# Side-chain changes in a nanobody against an actinomycete acyl carrier protein

The most distinctive residue of the binding site is a serine in a conserved aspartate–serine motif, where acyl carrier proteins typically bear their phosphopantetheine arm. In this target, an acyl carrier protein from Actinomycetes, the serine shares a largely helical surface with hydrophobic and acidic side chains.

Target sequence: MNTPWDSRFEALVMRHVELGRDGGLRPDDDLLSHGLDSIAIVELVVSLEETYGIEIPDERLSQQSFTTPGVLWSVVSGLLRPETSREGVA

Starting nanobody (VHH, 118 residues): EVQLVESGGGLVQPGRSLTLSCAASGFTFALRIMGWYRQAPGKQRELVAAILADMIHYADSVKGRFTISRDNAKNSIYLQMNSLRPEDTALYYCARLKYDPGIGGLVWGQGTQVTVSS

Here is the predicted structure of the unmutated complex.
Amino acid sequence: MNTPWDSRFEALVMRHVELGRDGGLRPDDDLLSHGLDSIAIVELVVSLEETYGIEIPDERLSQQSFTTPGVLWSVVSGLLRPETSREGVA
Amino acid sequence: EVQLVESGGGLVQPGRSLTLSCAASGFTFALRIMGWYRQAPGKQRELVAAILADMIHYADSVKGRFTISRDNAKNSIYLQMNSLRPEDTALYYCARLKYDPGIGGLVWGQGTQVTVSS
């Protein structure tokens, strides 16, 4: 399976969904219909921010960001720091 | 330092209402991910209501009776609790739903007691 994310992302998402199959997380899986309810979204956001050291901005904290792993990963990956650490974000 | 202070708890009769308040200090931007938890005697702490950006979550046991809200100008969140029942008796905590590596967990308030009894 060719996915853009590492095993940490997959493990966190898989804790909150029941896909009913083998084979791991796919970019177009429907997370909201497979158990990612509002409680799970809160828990997942906290876990992702902790794991990746990111702060997901307000405009990305909508149900739309959690529809599929592909969409969610694009949000998370867009916030990852490159190896250079000289950002001026307060 | 980040602090959360809950208030508004008390002893009330079944069917009455209370409003809990949670005042935040030490951060001025982080009320987007906030929640109310409660812990009844002998039970685990459970999430009751949360604000996650524009999404609002309620536990099934309180949906339709409790309303979470926030006032960013006062750096506060509130929990309006209507139609209170004896099973709502618990210590209610406000929390910032963001991992704080300095603490090794979430930032919690000290809690405010709600007791529903005739």

All structures were predicted, and every binding outcome was computed from their interfaces rather than measured. Residues are numbered sequentially along each chain, without an antibody numbering scheme.

In the starting model, the binder's CDR1 laid R32 against target D58 and I33 against target L61. In CDR2, L52 touched target I41, V45 and L61, A53 touched L61, M55 met S62 and Q63, and H57 covered the motif serine, S38, and I39. In CDR3, L97 and Y99 rested on target V42 and E50, respectively, while K98 formed a salt bridge with target E55. A script chose the changes, and each mutant was made from and compared with the baseline, the best design up to that point.

1. In a word, the prediction for H57L was "better". This CDR2 histidine had lain against target S38 and I39. Leucine kept only S38, but the binder's framework residue L47 gained a contact with target V42. A nonpolar side chain may suit the edge of this hydrophobic patch better than an imidazole. H57L was carried forward.

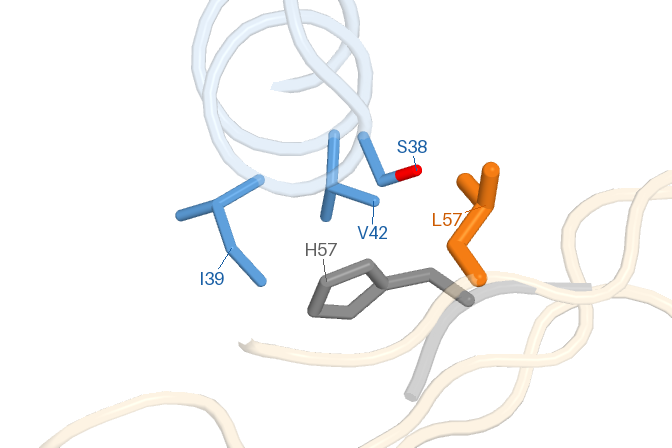
H57L beside target S38, I39 and V42, with the old side chain in gray, the new one in orange and target residues in blue. Only one of the repeated predictions is pictured each time, with dashes for its possible hydrogen bonds; the text follows the consensus of the predictions, so the two can differ.

2. The model gave reason to expect that L97N made binding weaker. Both side chains at this CDR3 position touched target V42, and the mutant even added contacts, from binder M55 to target F66 and from binder Y99 to target V46 and E49. Placing a polar amide against valine probably cost hydration without providing a hydrogen-bond partner. Leucine was retained.

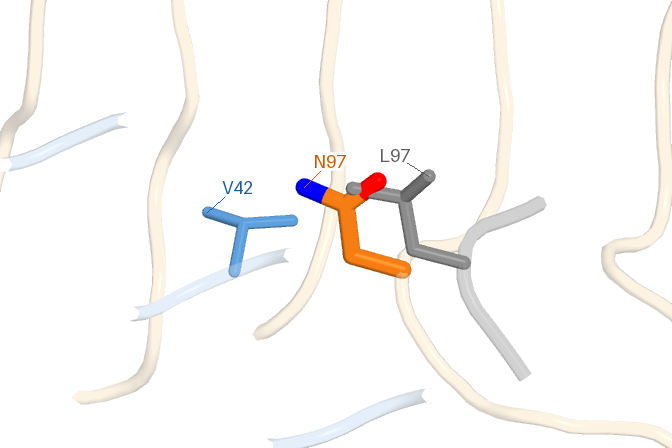
L97N beside target V42.

3. In silico, the affinity of the R32N, Y58Q and K98G mutant declined relative to the baseline. Binder R32 lost its salt bridge to target D58, and K98 lost those to target E49 and E55, while binder position 58 stayed marginal to target S38 and I39. The pose shifted, bringing binder R70 into a salt bridge with D58 and taking M55 off target L61. The decline could not be assigned to any one change or lost contact, and none of the changes was kept.

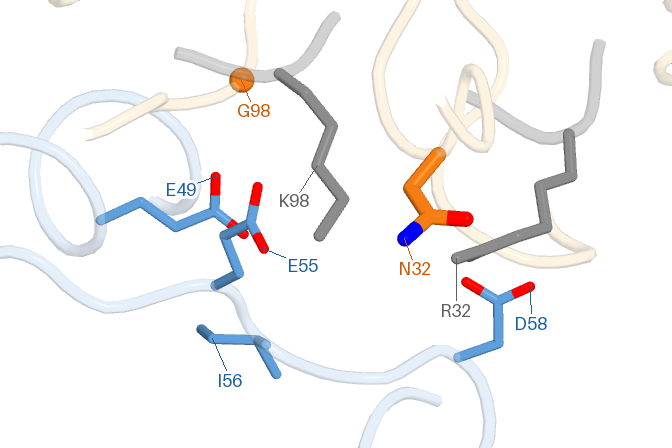
K98G and R32N with target E49, E55, I56 and D58.

4. The computed verdict on L57I with L97V was that binding worsened. The two binder leucines had rested on target S38 and V42, respectively, and the mutant could not be placed reliably on the target. Both replacements branch at the β-carbon, so shape may matter as well as hydrophobicity at one or both positions. The baseline stood.

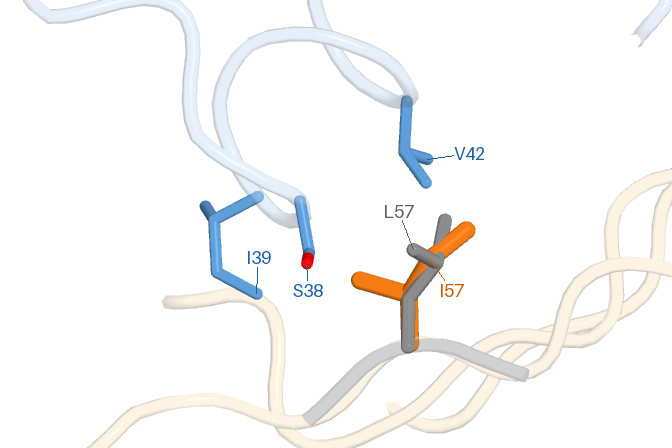
L57I with target S38, I39 and V42.

5. Together, R32Y, I33A and L106I appeared to improve predicted binding greatly. In CDR1, Y32 gave up the salt bridge to target D58 and only grazed E55 and D58, while A33, like the isoleucine before it, made little contact. In CDR3, I106 preserved the packing against target V46. The gains arose in CDR2: although M55 left target L61, the A53 backbone hydrogen-bonded to D58, and binder D54 met target S62 and bonded to the backbone of Q63. A remodelled CDR1 may have let CDR2 settle against the target, but no change was tested alone. All three entered the baseline.

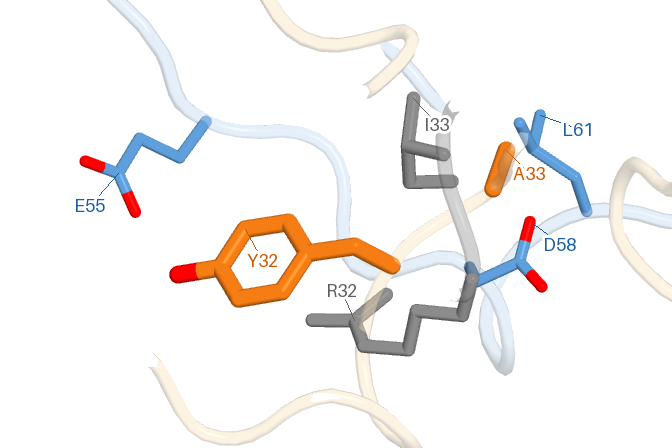
R32Y and I33A with target E55, D58 and L61.

6. The predicted effect of A50L with L52F was much weaker binding. In CDR2, A50 had only brushed target V42, whereas L52 had fitted against V42 and L61. The mutant yielded no dependable pose. Two larger side chains may have crowded a hydrophobic surface that was already well filled, and both were discarded.

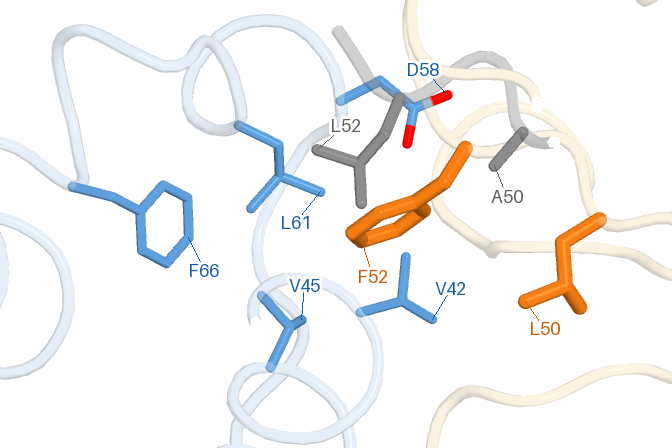
L52F and A50L with target V42, V45, L61 and F66.

7. Put briefly, the prediction for A50V, A53H and L57W was "far worse". These CDR2 positions had lain by target V42, by D58 and L61, and by S38, respectively, with A53 supplying a backbone hydrogen bond to D58. Every replacement added bulk, so crowding was again plausible, although there was no trustworthy model of the complex in which to check it. The baseline was unchanged.

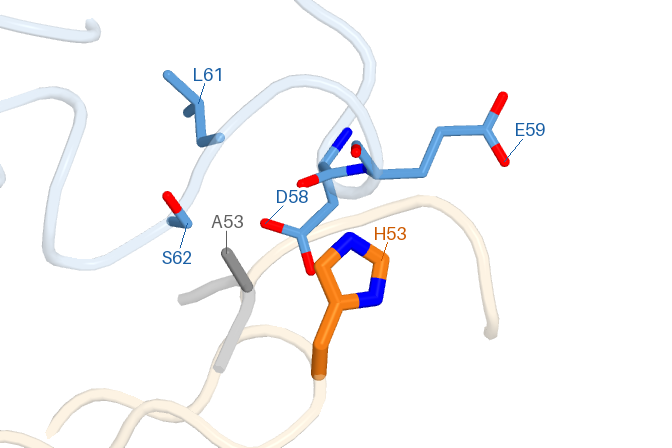
A53H, with the mutant laid onto the earlier design's pose, near target D58, E59, L61 and S62.

8. There was reason to expect from the model that K98R made binding much weaker. Lysine in this CDR3 position had paired with target E55. Arginine instead bridged target E49 and D58 and hydrogen-bonded to the backbone of target I56. Despite new packing on target I39, V42 and V45, the binder lost the A53 bond to D58 and the D54 contacts with S62 and Q63. The guanidinium group may have competed with CDR2 for D58, making a seemingly conservative change costly. It was not kept.

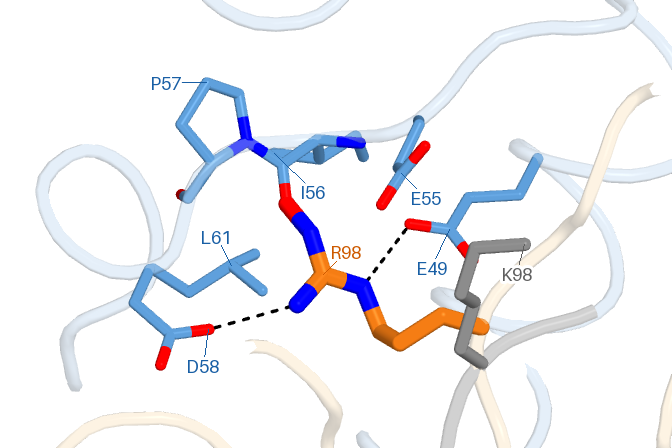
K98R with target E49, E55, I56 and D58.

9. The computed affinity of the A33R and L57Q mutant fell far below that of the baseline. Where A33 had scarcely reached target D58, arginine formed salt bridges with E49 and D58, bonded to the target I56 backbone and lay against L61. Binder Q57 added a hydrogen bond to target S38 and contact with V42. However, the pose moved, binder A53 lost its bond to D58 and its contact with L61, D54 left S62, and binder D60 approached the like-charged target D37. The new polar contacts apparently did not repay these losses, and both changes were dropped.

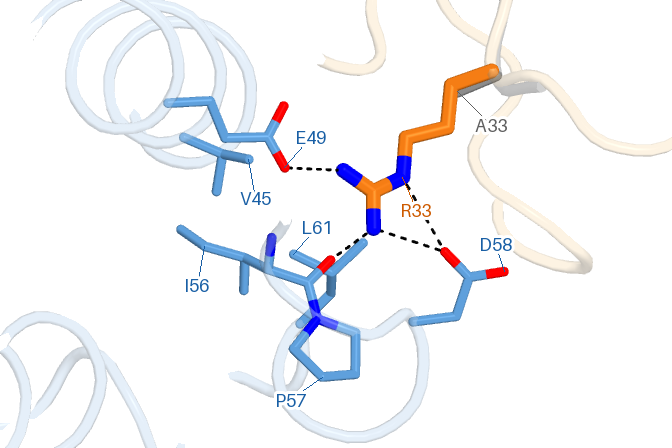
A33R, with the old binder laid onto the new pose, near target E49, I56, D58 and L61.

10. For A53G with Y99F, the modelled verdict was that binding held about steady. Glycine lost the alanine's packing on target D58 and L61 but kept the backbone bond to D58, and binder D54 gained a backbone-to-backbone bond with L61. Phenylalanine preserved the tyrosine's contacts with target V46 and E50 and its backbone bond to E49, and also leaned on E49. Neither the methyl nor the hydroxyl seemed essential, at least when both were removed together. The baseline was retained.

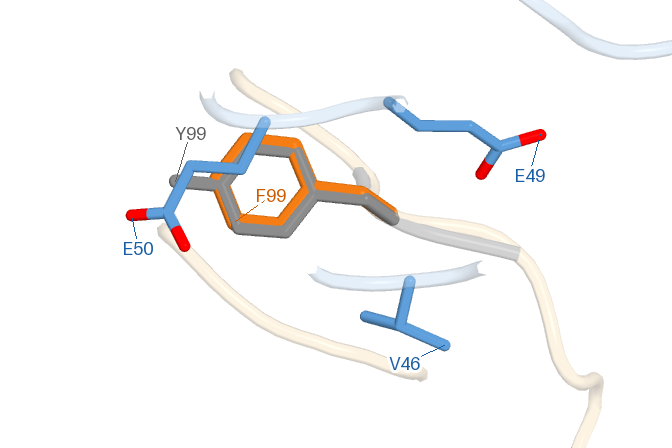
Y99F with target V46, E49 and E50.

11. A53P, L97R and Y99N appeared to impair predicted binding severely. No reliable pose emerged, so any explanation rested on the old contacts. Proline lacks the amide hydrogen that A53 probably offered to target D58, arginine put a charge where leucine had met target V42, and asparagine removed the ring that had covered target V46 and E50. Any of these could have contributed, and none was adopted.

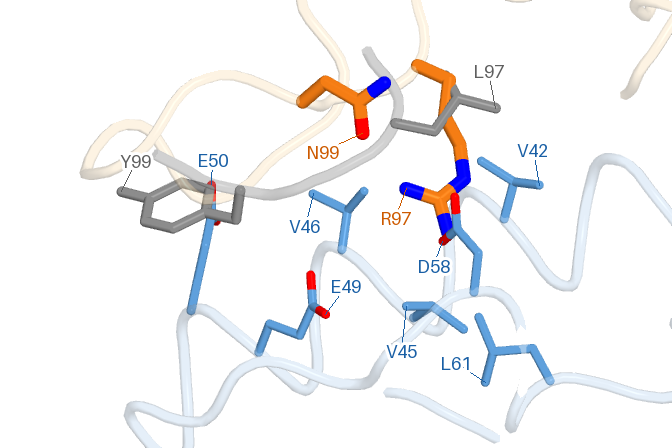
L97R and Y99N with target V42, V46, E49 and E50.

12. The expected effect of A33R alone was weaker binding. Unlike the small alanine, arginine again engaged target E49, D58, I56 and L61. Again the A53 bond to D58, its packing on L61 and the D54 contact with S62 disappeared, despite added hydrophobic contacts elsewhere. This echoed K98R and supported the idea that an arginine reaching D58 displaces CDR2. The milder decline than in mutant 9 suggested that L57Q had carried a further cost there. Alanine stayed.

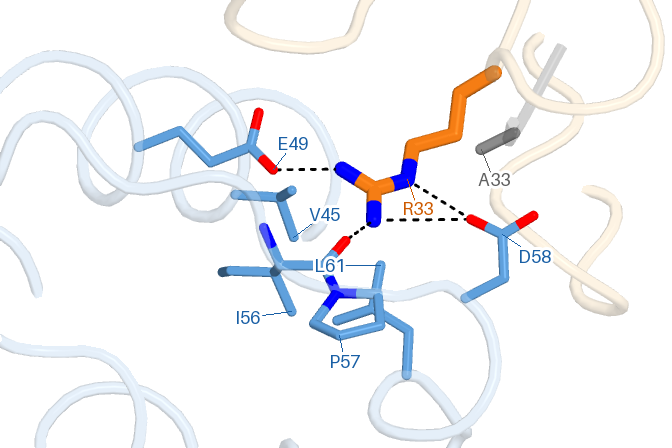
A33R with target V45, E49, I56, D58 and L61.

13. The one-word summary of the prediction for A30S was "neutral". Neither alanine nor serine at this CDR1 position made a consistent contact with the target, so the added hydroxyl presumably had little to affect. The change was not carried forward.

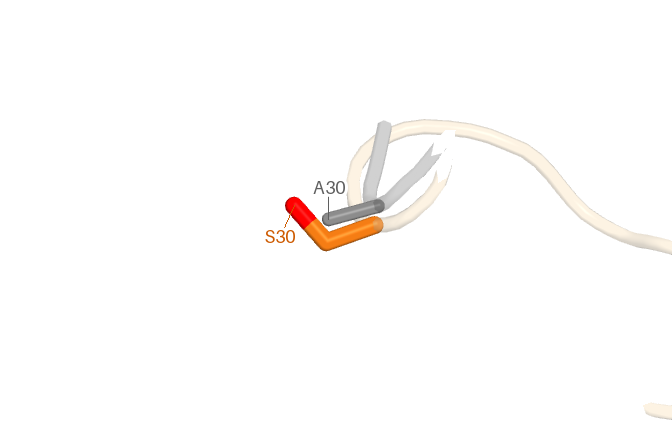
A30S, with no target residue near enough to be drawn.

14. The calculation gave reason to expect that D54E, Y58T and K98R made binding much weaker. The longer E54 failed to keep the aspartate's contacts with target S62 and Q63, and T58 lost the backbone bond that binder Y58 had made to target S38. R98 once more left target E55 for E49, D58 and I56. The A53 bond to D58 vanished, as did the packing of binder M55 and L97 on target I41 and V42, and binder D60 neared target D37. K98R alone had produced a large decline, so the share of the other changes remained unclear. All were set aside.

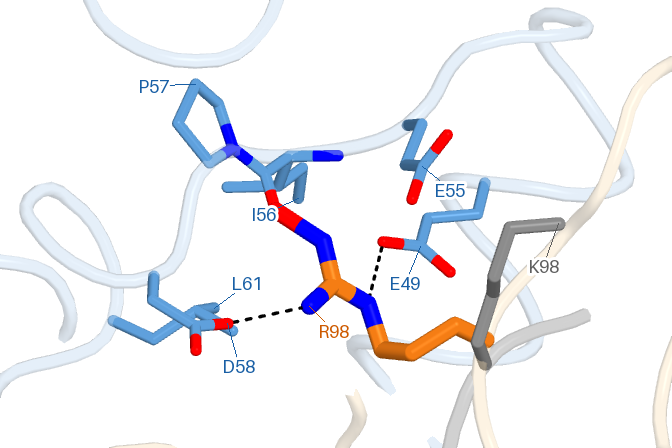
K98R with target E49, E55, I56, D58 and L61.

15. In silico, affinity with A33K, Y58T and Y99H dropped sharply relative to the baseline. Binder A33 had sat near target D58, Y58 had bonded through its backbone to target S38, and Y99 had covered target V46 and E50. The mutant's placement was too uncertain for contacts to be read. Lysine might have intruded as arginine did at position 33, and histidine offered a smaller, more polar ring, but these remained conjectures. The baseline stood.

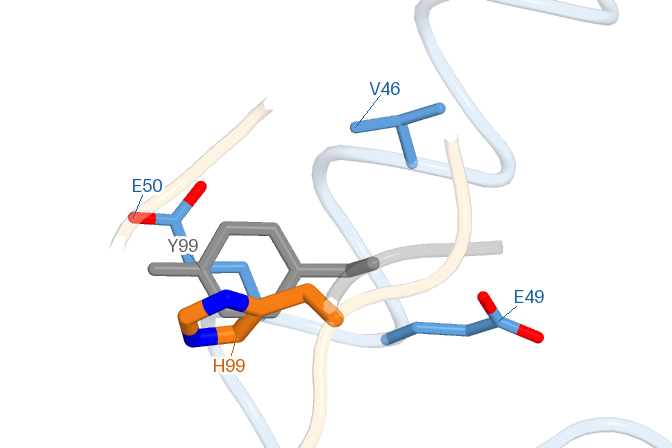
Y99H with target V46, E49 and E50.

16. The likely effect of I56L with K98N, as modelled, was stronger binding. Binder position 56, in CDR2, had no persistent target contact before or after. N98 gave up the salt bridge to target E55 and only skimmed E49 and E55. Meanwhile, binder Y32 gained packing on target E55, L52 on F66, and Y99 on E49. A shorter, neutral residue at 98 may have let nearby side chains settle, although an indirect effect of I56L could not be excluded. Both changes were kept.

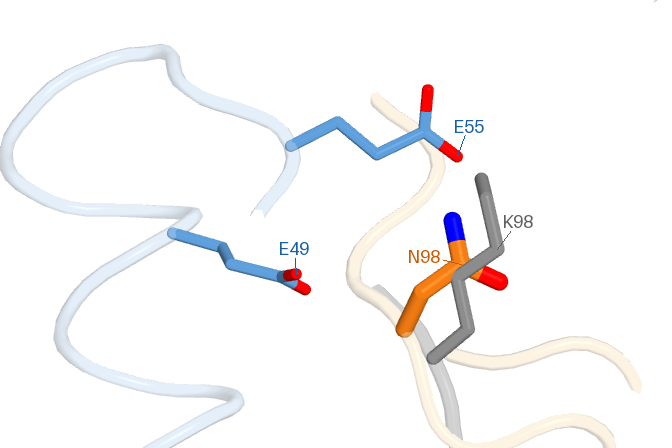
K98N with target E49 and E55.

Mutant 16 was the best design overall. It carried R32Y, I33A, I56L, H57L, K98N and L106I, had a confidently modelled interface, and was predicted to bind far better than the starting nanobody.

Final sequence: EVQLVESGGGLVQPGRSLTLSCAASGFTFALYAMGWYRQAPGKQRELVAAILADMLLYADSVKGRFTISRDNAKNSIYLQMNSLRPEDTALYYCARLNYDPGIGGIVWGQGTQVTVSS

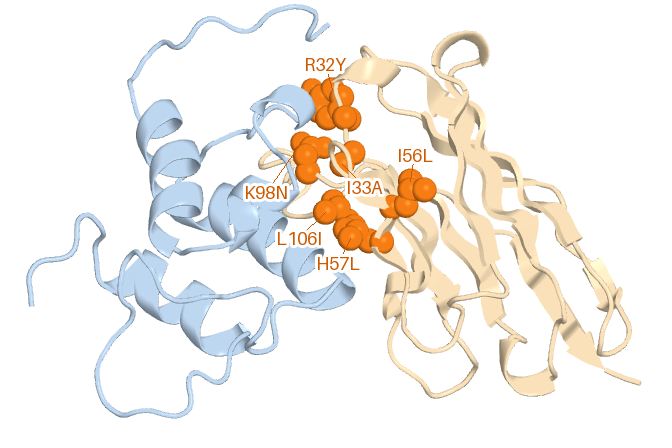
The whole final complex, with the target in pale blue, the binder in pale orange and side chains that differ from the start as orange spheres.

Against this target, the predictions favored moderately sized nonpolar side chains over the hydrophobic surface. Binder L47, L52 and L97 converged on target V42, with L52 extending to L61 and F66. Binder M55 covered target I41, Q63 and F66, L57 covered S38 and I41, and I106 met V46. An aromatic ring at binder position 99, whether tyrosine or phenylalanine, suited target V46, E49 and E50.

Around the acidic residues, the predictions favored fit and hydrogen bonding over added salt bridges. The preferred binder had a small residue at 53 with its backbone bonded to target D58, and an aspartate at 54 against target S62 and Q63. It also had alanine at 33, tyrosine at 32 against target E55, and asparagine at 98, although these three were only ever introduced alongside other changes. The clearest things to avoid were arginine at 33 or 98 and a polar replacement for L97. Combined changes also argued against extra bulk in CDR2 and against replacing both L57 and L97 with β-branched residues.